Nanobody side chains on the helices of a Lacal_2735 family protein

A lone tyrosine, the only one in its chain, sits among leucines and acidic side chains on the helical face of our target, a bacterial Lacal_2735 family protein. The binder is a nanobody (VHH) of 124 residues. None of these designs has been made or assayed, so structures and binding outcomes alike are computed predictions.

Target sequence: MFGWLRRNPKKKLELQYAQKLEAARDAQRNGDIQSFATLTSEAEEILKELDRLAEAAQDDCGQA

Starting design: QVQLVETGGGLVQPGGSLRLSCTASGFAFQFHVMNWVRQAPGKGLEWLSGISLNGDETSYADSVKGRFTISRDNAKNTLYLQMNSLQPDDTAVYFCARASTLFLSPNPGEFDYWGQGTQVTVSS

This is the structural model for those sequences.
Amino acid sequence: MFGWLRRNPKKKLELQYAQKLEAARDAQRNGDIQSFATLTSEAEEILKELDRLAEAAQDDCGQA
Amino acid sequence: QVQLVETGGGLVQPGGSLRLSCTASGFAFQFHVMNWVRQAPGKGLEWLSGISLNGDETSYADSVKGRFTISRDNAKNTLYLQMNSLQPDDTAVYFCARASTLFLSPNPGEFDYWGQGTQVTVSS
């Protein structure tokens, strides 16, 4: 039960981001322009969410 | 809101050194490619250096290679530029800029957020 504190959603997003970047680099090295564009776009969406989480954590506003 | 604040500029004699800092807030700094760009009086933007998110890849413009060193401290949300062997031609406003892409690129048109800049003046 308490293991869920180690499986926070931010860490999952960070892992997904890293996986997408690795895949994008592989596509780029292989000259697979379509896969590179798609994987890069998906990674950018994950990064937007990581940025949203970081902005929320730096605000001192605790309101709903 | 994304905020980038450069500090460390100033007046220095030729051959001198300066270390610039850029403190970031409002975004996940550690997951963004970061860059330094300068603009000399009356000139366009000149990309100087970029650094990958964990610092394992760096790139430099030929004009500063060997003299400037980019680094980052993700725990402090801070980007650095160590500038050695400064010459009068290095006089410019120096900007910290966040890449809009996920990979190193020397094109300032691909940077989406910029600091206010810090003035560096190299003069005897």

Residues are numbered sequentially along each chain, without an antibody numbering scheme. In the starting model, target D51 lies against F27 of the binder's CDR1, forms hydrogen bonds with H32 and the backbone of A28 in the same loop, and pairs with R98 of CDR3. Binder F31 covers target E14, Y17 and L50. Further along the site, L102 and F103 of CDR3 meet the surface around target L21, while E57 of CDR2 forms a salt bridge with target R25. Each mutant is made from, and compared with, the best design so far, which we call the working design.

Mutant 1. With F31W+H32A+L102M, the predicted affinity of the binder for the target falls sharply. In CDR1, a larger ring replaces the one against target Y17 and L50, and alanine removes the side chain that hydrogen-bonds to target D51. In CDR3, a flexible methionine replaces the leucine against target L21. The mutant cannot be placed reliably on the target, and we cannot divide the blame among its edits.

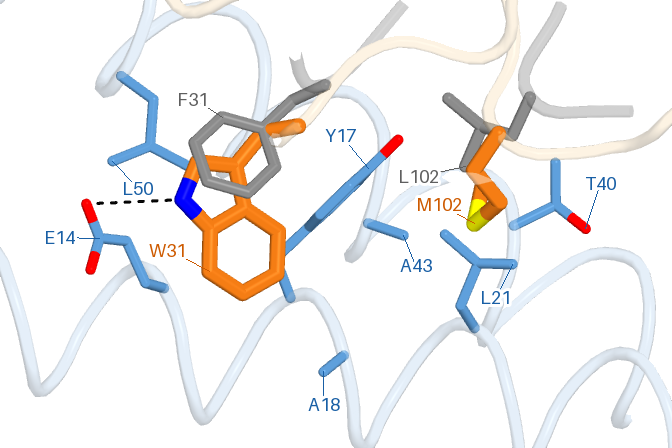
Binder edits L102M and F31W near target E14, Y17, L21, T40, A43 and L50, with old side chains in gray, new ones in orange and target residues in blue. Here and below, any dashes link polar atoms that lie close in one sampled model; only those that persist from model to model count as bonds in the text.

Mutant 2. F27D is predicted to make the nanobody a much looser binder than the working design. The CDR1 phenylalanine rests against target D51, and with aspartate in its place no dependable binding arrangement emerges. A plausible reading is that the edit gives up ring packing and brings like charges together.

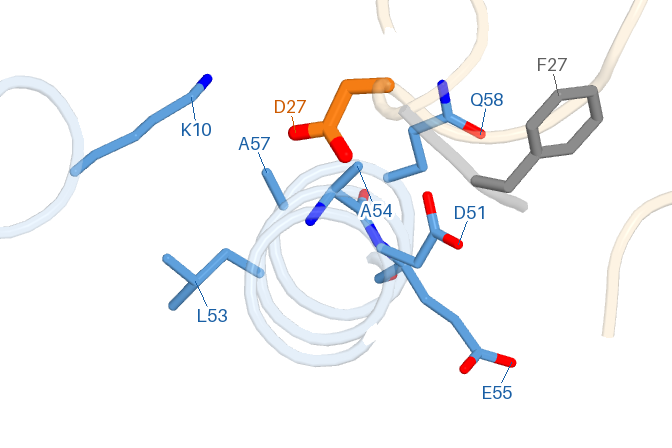
Binder edit F27D, overlaid on the earlier design's pose, near target D51, A54, E55 and Q58.

Mutant 3. Per the model, H32R probably lowers affinity for the target. The CDR1 histidine touches target L47 and hydrogen-bonds to target D51. Arginine can pair with aspartate, but its new contacts here are uncertain. Perhaps it is too long for this spot, where binder R98 already supplies a positive partner.

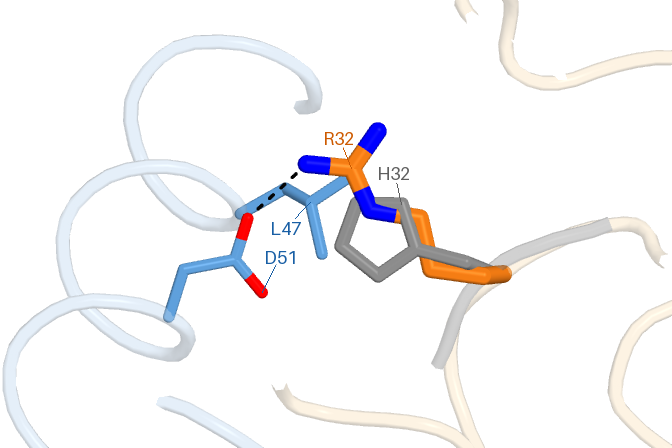
Binder edit H32R beside target L47 and D51.

Mutant 4. The predicted effect of L102Q on binding is detrimental. This CDR3 leucine nestles among target Y17, L21, T40, A43 and E44, whereas glutamine keeps only Y17. The two side chains are similar in size, which suggests that a polar amide is poorly suited to this largely nonpolar patch.

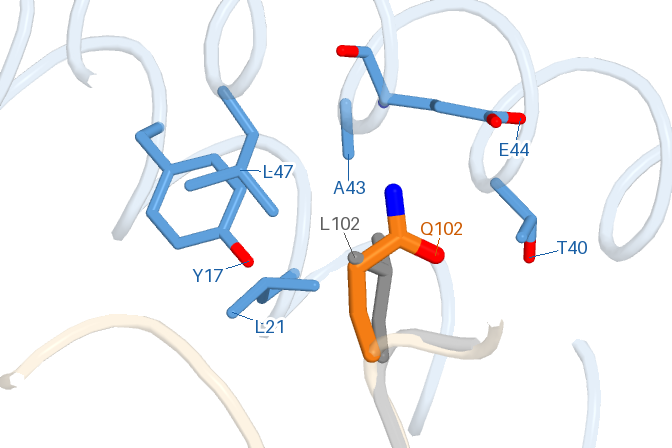
Binder edit L102Q among target Y17, L21, T40, A43, E44 and L47.

Mutant 5. With A99S+P108L+E110S, the computed affinity drops. None of these CDR3 positions holds a steady contact with the target beforehand, and the mutant's placement is uncertain, so contacts do not explain the result. A change in loop shape is possible, since proline restrains a backbone as leucine does not.

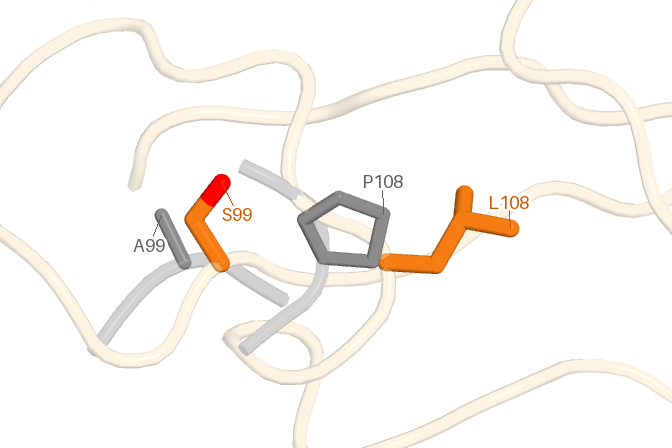
Binder edits A99S and P108L, with no target residue close enough to be drawn.

Mutant 6. H32Y+E57D is expected to give a far looser binder than the working design. Tyrosine puts a longer ring where CDR1 meets target L47 and D51, and aspartate shortens the CDR2 side chain that reaches target R25. Polar bonds are sensitive to distance, so either edit could be responsible, but there is no trustworthy complex to inspect.

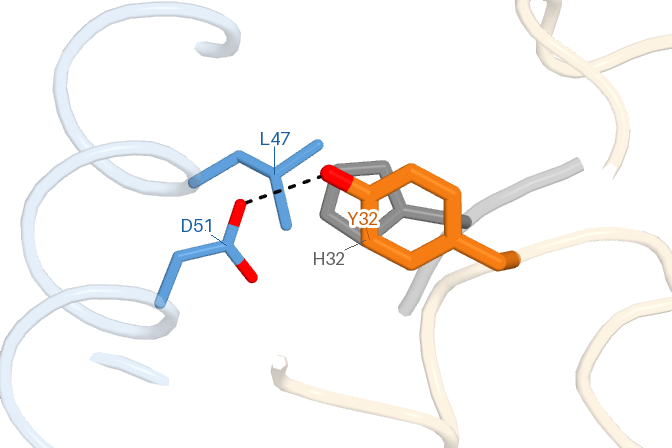
Binder edit H32Y beside target L47 and D51.

Mutant 7. According to the model, E57D+S100L probably reduces affinity. The shorter acid in CDR2 may struggle to keep the salt bridge with target R25, while leucine adds bulk at a CDR3 position that had no lasting target contact. The new contacts are unresolved, and because E57D again has company, its own effect remains unknown.

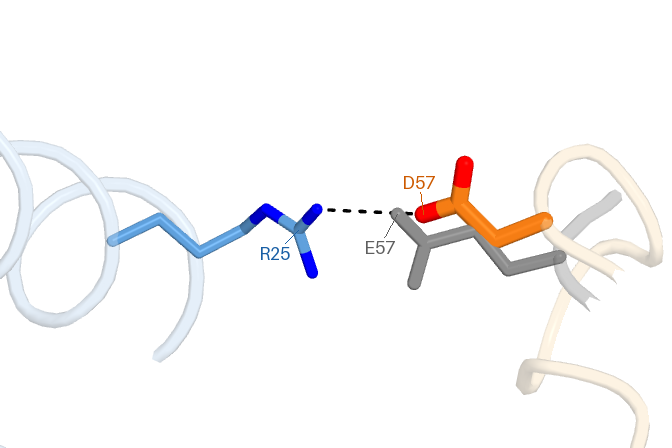
Binder edit E57D beside target R25.

Mutant 8. The computed effect of Q30K on binding is favorable. Glutamine at this CDR1 position has no steady partner on the target, but lysine forms a salt bridge with target E14. Its long, positively charged side chain plausibly accounts for the gain. Meanwhile, binder F103 gains contact with target R25, and binder L102 loses contact with target Y17. Q30K joins the working design.

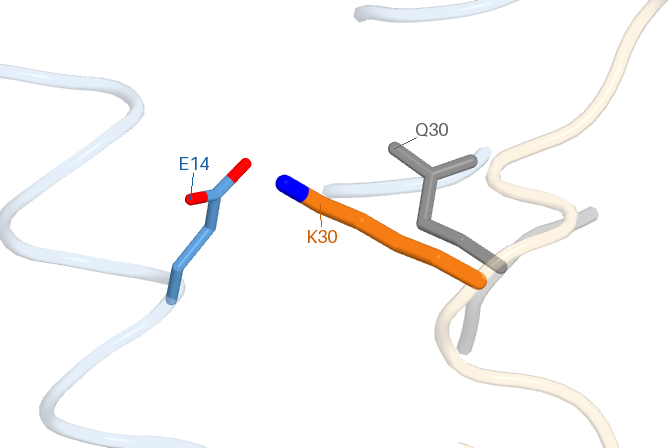
Binder edit Q30K beside target E14.

Mutant 9. With F27T+F31V, the modelled affinity falls steeply. T27 hydrogen-bonds to target D51, where the ring used to pack. V31 keeps target Y17 and L50 and exchanges E14 for L47, while binder K30 now also leans on target E14. These contacts look reasonable and do not explain so large a loss, though removing both rings may leave CDR1 less well supported.

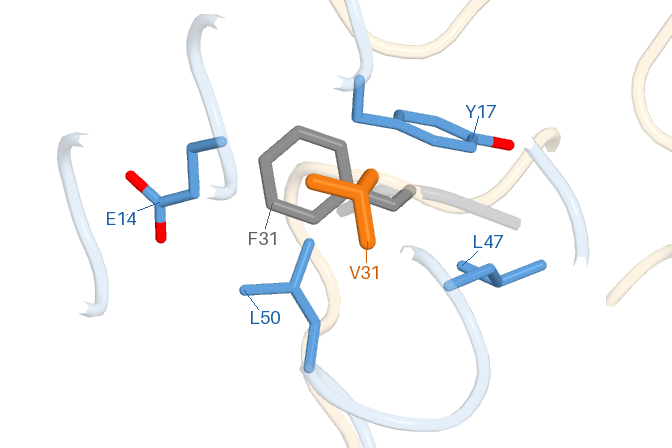
Binder edit F31V among target E14, Y17, L47 and L50.

Mutant 10. Per the model, F103W probably weakens binding to the target. The CDR3 phenylalanine lies against target L21, R25 and F36. Tryptophan keeps R25 and F36 but loses L21, as does its binder neighbor L102. We can infer that, in this version of the loop, the larger ring disturbs how the pair sits.

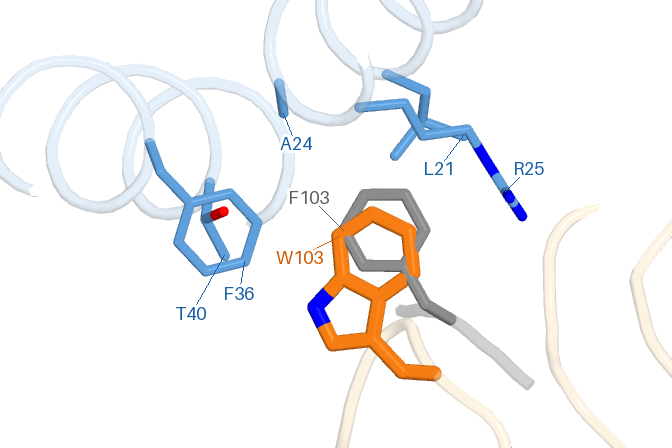
Binder edit F103W near target L21, A24, R25, F36 and T40.

Mutant 11. The effect of F103D on binding is predicted to be severely detrimental. Aspartate might in principle pair with target R25, but it cannot replace a ring against target L21 and F36. No convincing complex emerges, which is consistent with this patch needing a broad nonpolar surface more than a complementary charge.

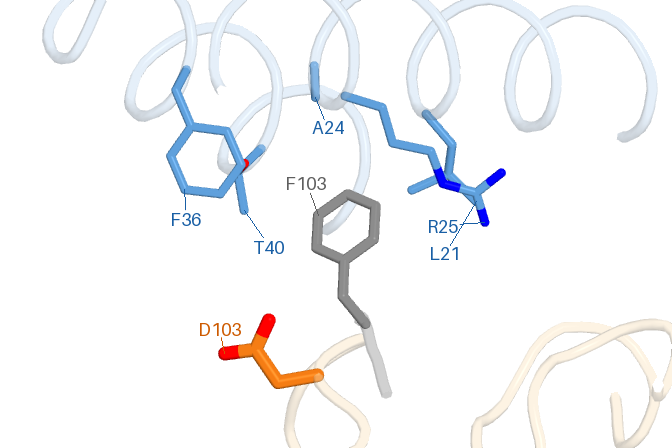
Binder edit F103D, overlaid on the earlier design's pose, near target L21, R25 and F36.

Mutant 12. With G26W+L102F, the predicted affinity rises. In CDR1, glycine only grazes the target, whereas W26 lies along target E55, Q58 and D59 and makes a backbone hydrogen bond to Q58. In CDR3, F102 keeps the leucine's partners and adds target Y17. Some contacts lapse: binder Q1 with target E55, binder F27 with target D51, and binder F103 with target L21. The added ring surface presumably outweighs these losses, although this mutant cannot apportion the credit. Both edits are carried forward.

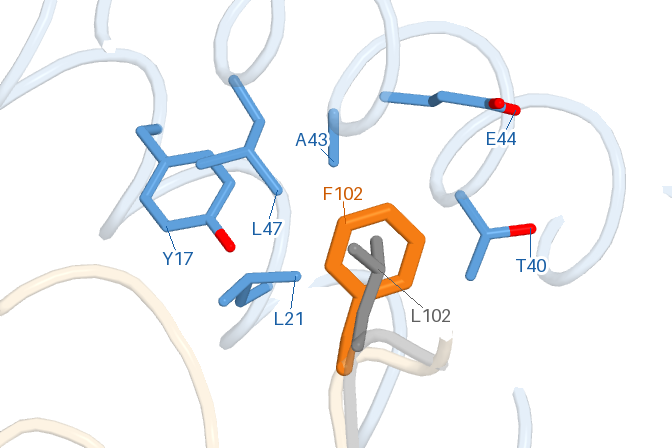
Binder edit L102F among target Y17, L21, T40, A43, E44 and L47.

Mutant 13. F103W+N107S is expected to leave the nanobody neither appreciably tighter nor looser than the working design. Now beside F102, the tryptophan keeps target R25 and F36 and adds L21, A24 and T40. CDR3 position 107 has no steady target contact before or after, and binder F31 loses a backbone hydrogen bond to target Y17. Gains and losses may cancel, and neither edit is kept.

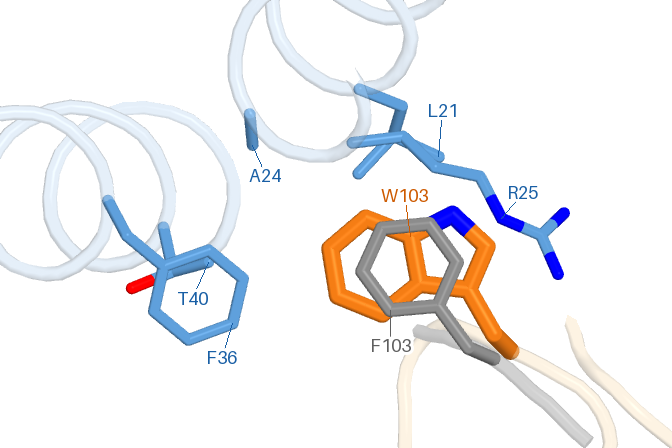
Binder edit F103W with target L21, A24, R25, F36 and T40.

Mutant 14. Per the model, F31M+F103W+E110A probably boosts affinity for the target. M31 preserves the CDR1 packing against target E14, Y17 and L50, without the backbone hydrogen bond to Y17. W103 again spreads over target L21, A24, R25, F36 and T40. CDR3 position 110 has no steady contact in either form, though shedding a negative charge could help against an acidic site. Tryptophan made the same contacts in mutant 13 without a net gain, so we credit only the combination, and all three edits enter the working design.

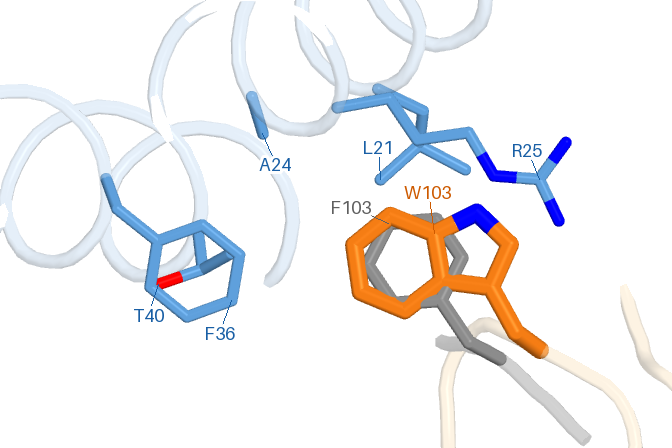
Binder edit F103W among target L21, A24, R25, F36 and T40.

Mutant 15. The modelled effect of M31H+W103Y+P108L on binding is strongly detrimental. Histidine brings polarity to the CDR1 contact with target Y17 and L50, and tyrosine offers a smaller ring to the patch around target F36. P108L again removes a CDR3 proline with no steady target contact. Any of these could matter, and the mutant's position on the target is too uncertain to say more.

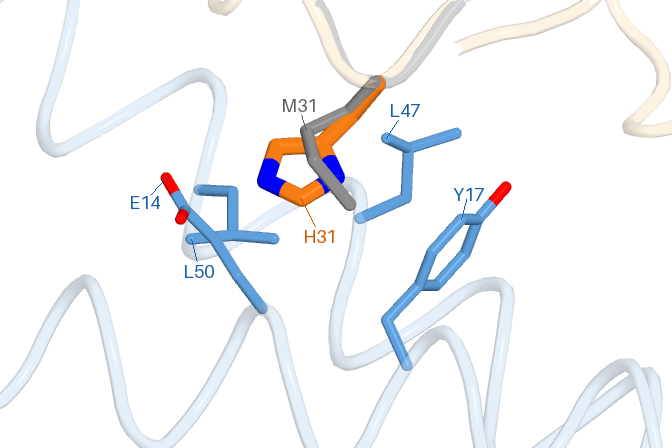
Binder edit M31H, overlaid on the earlier design's pose, near target E14, Y17, L47 and L50.

Mutant 16. With W26T+H32V, the computed affinity falls a long way. Both edits put short, branched side chains into CDR1. Threonine lacks the ring that spans target E55, Q58 and D59, and the valine side chain cannot hydrogen-bond to target D51. Both losses may contribute, although the model offers no reliable view of the new interface.

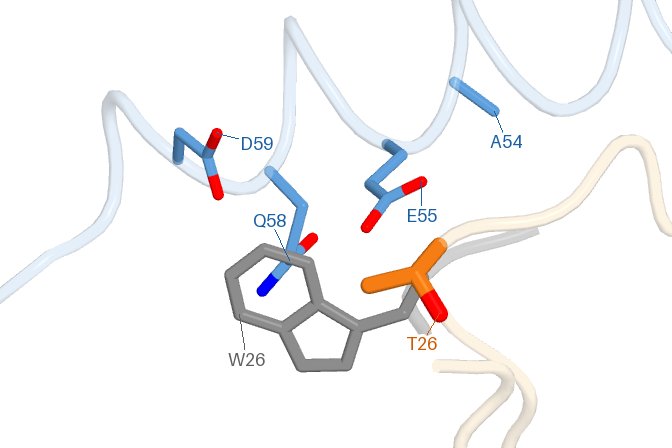
Binder edit W26T near target A54, E55, Q58 and D59.

Mutant 17. W26T alone is predicted to make a looser binder than the working design. Threonine retains the packing and backbone hydrogen bond with target Q58 but gives up E55 and D59, suggesting that the breadth of the ring matters. The loss is milder than in mutant 16, which points to a further cost from H32V there.

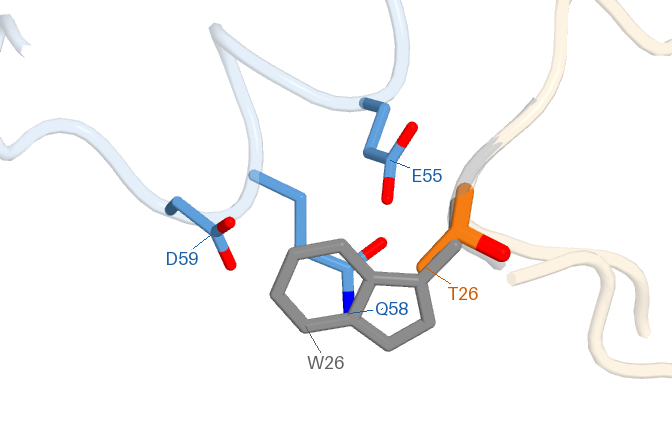
Binder edit W26T beside target E55, Q58 and D59.

Mutant 18. The expected effect of W26N on binding is unfavorable. Asparagine touches only target Q58, and the backbone hydrogen bond is gone as well. As with threonine, a small polar residue seems unable to stand in for tryptophan. Even charged and polar target side chains have carbon stretches against which a flat ring can lie.

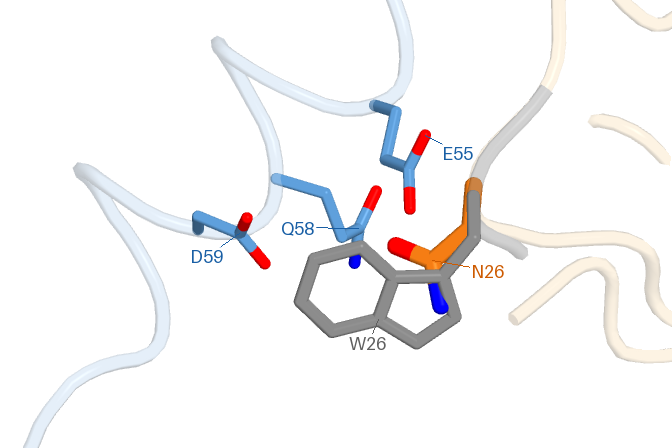
Binder edit W26N beside target E55, Q58 and D59.

The best design overall is mutant 14, which differs from the start by G26W+Q30K+F31M+L102F+F103W+E110A. It is predicted to bind far better than the starting design, and its interface is modelled with confidence.

Final design: QVQLVETGGGLVQPGGSLRLSCTASWFAFKMHVMNWVRQAPGKGLEWLSGISLNGDETSYADSVKGRFTISRDNAKNTLYLQMNSLQPDDTAVYFCARASTFWLSPNPGAFDYWGQGTQVTVSS

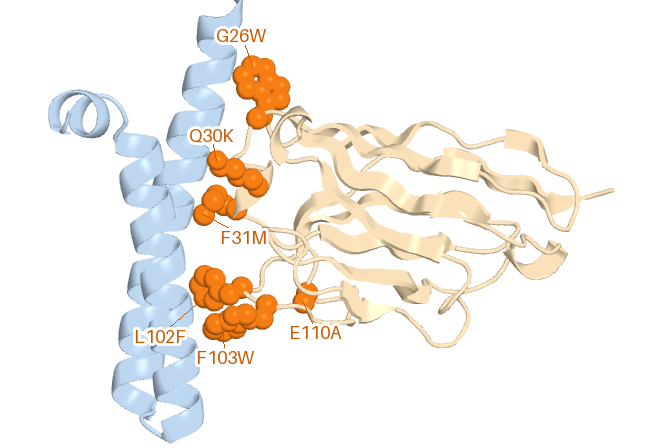
The whole final complex, with the target in pale blue, the binder in pale orange and the side chains that differ from the start as orange spheres.

What does this target want from a binder? In CDR1, the predictions favor a broad aromatic side chain at 26 along target E55, Q58 and D59, and a lysine at 30 opposite target E14. Position 31 suits a sizeable nonpolar residue, methionine or phenylalanine, against target Y17 and L50. Histidine is preferred at 32, where it joins the backbone of binder A28 in hydrogen bonding to target D51. In CDR2, the best design retains E57 opposite target R25, and binder L53 rests on target Y17.

In CDR3, the predictions favor large hydrophobic side chains: phenylalanine at 102 between target Y17, L21 and A43, and an aromatic ring at 103 against target R25 and F36. Tryptophan at 103 depends on context, since it lowers predicted affinity as a single edit beside L102 yet belongs to the best combination beside F102.

The predictions argue against aspartate at binder positions 27 and 103, glutamine at 102, arginine at 32 and small polar residues at 26. More tentatively, because these edits came in groups, they also discourage shrinking 27 and 31 together, shortening E57 or replacing P108.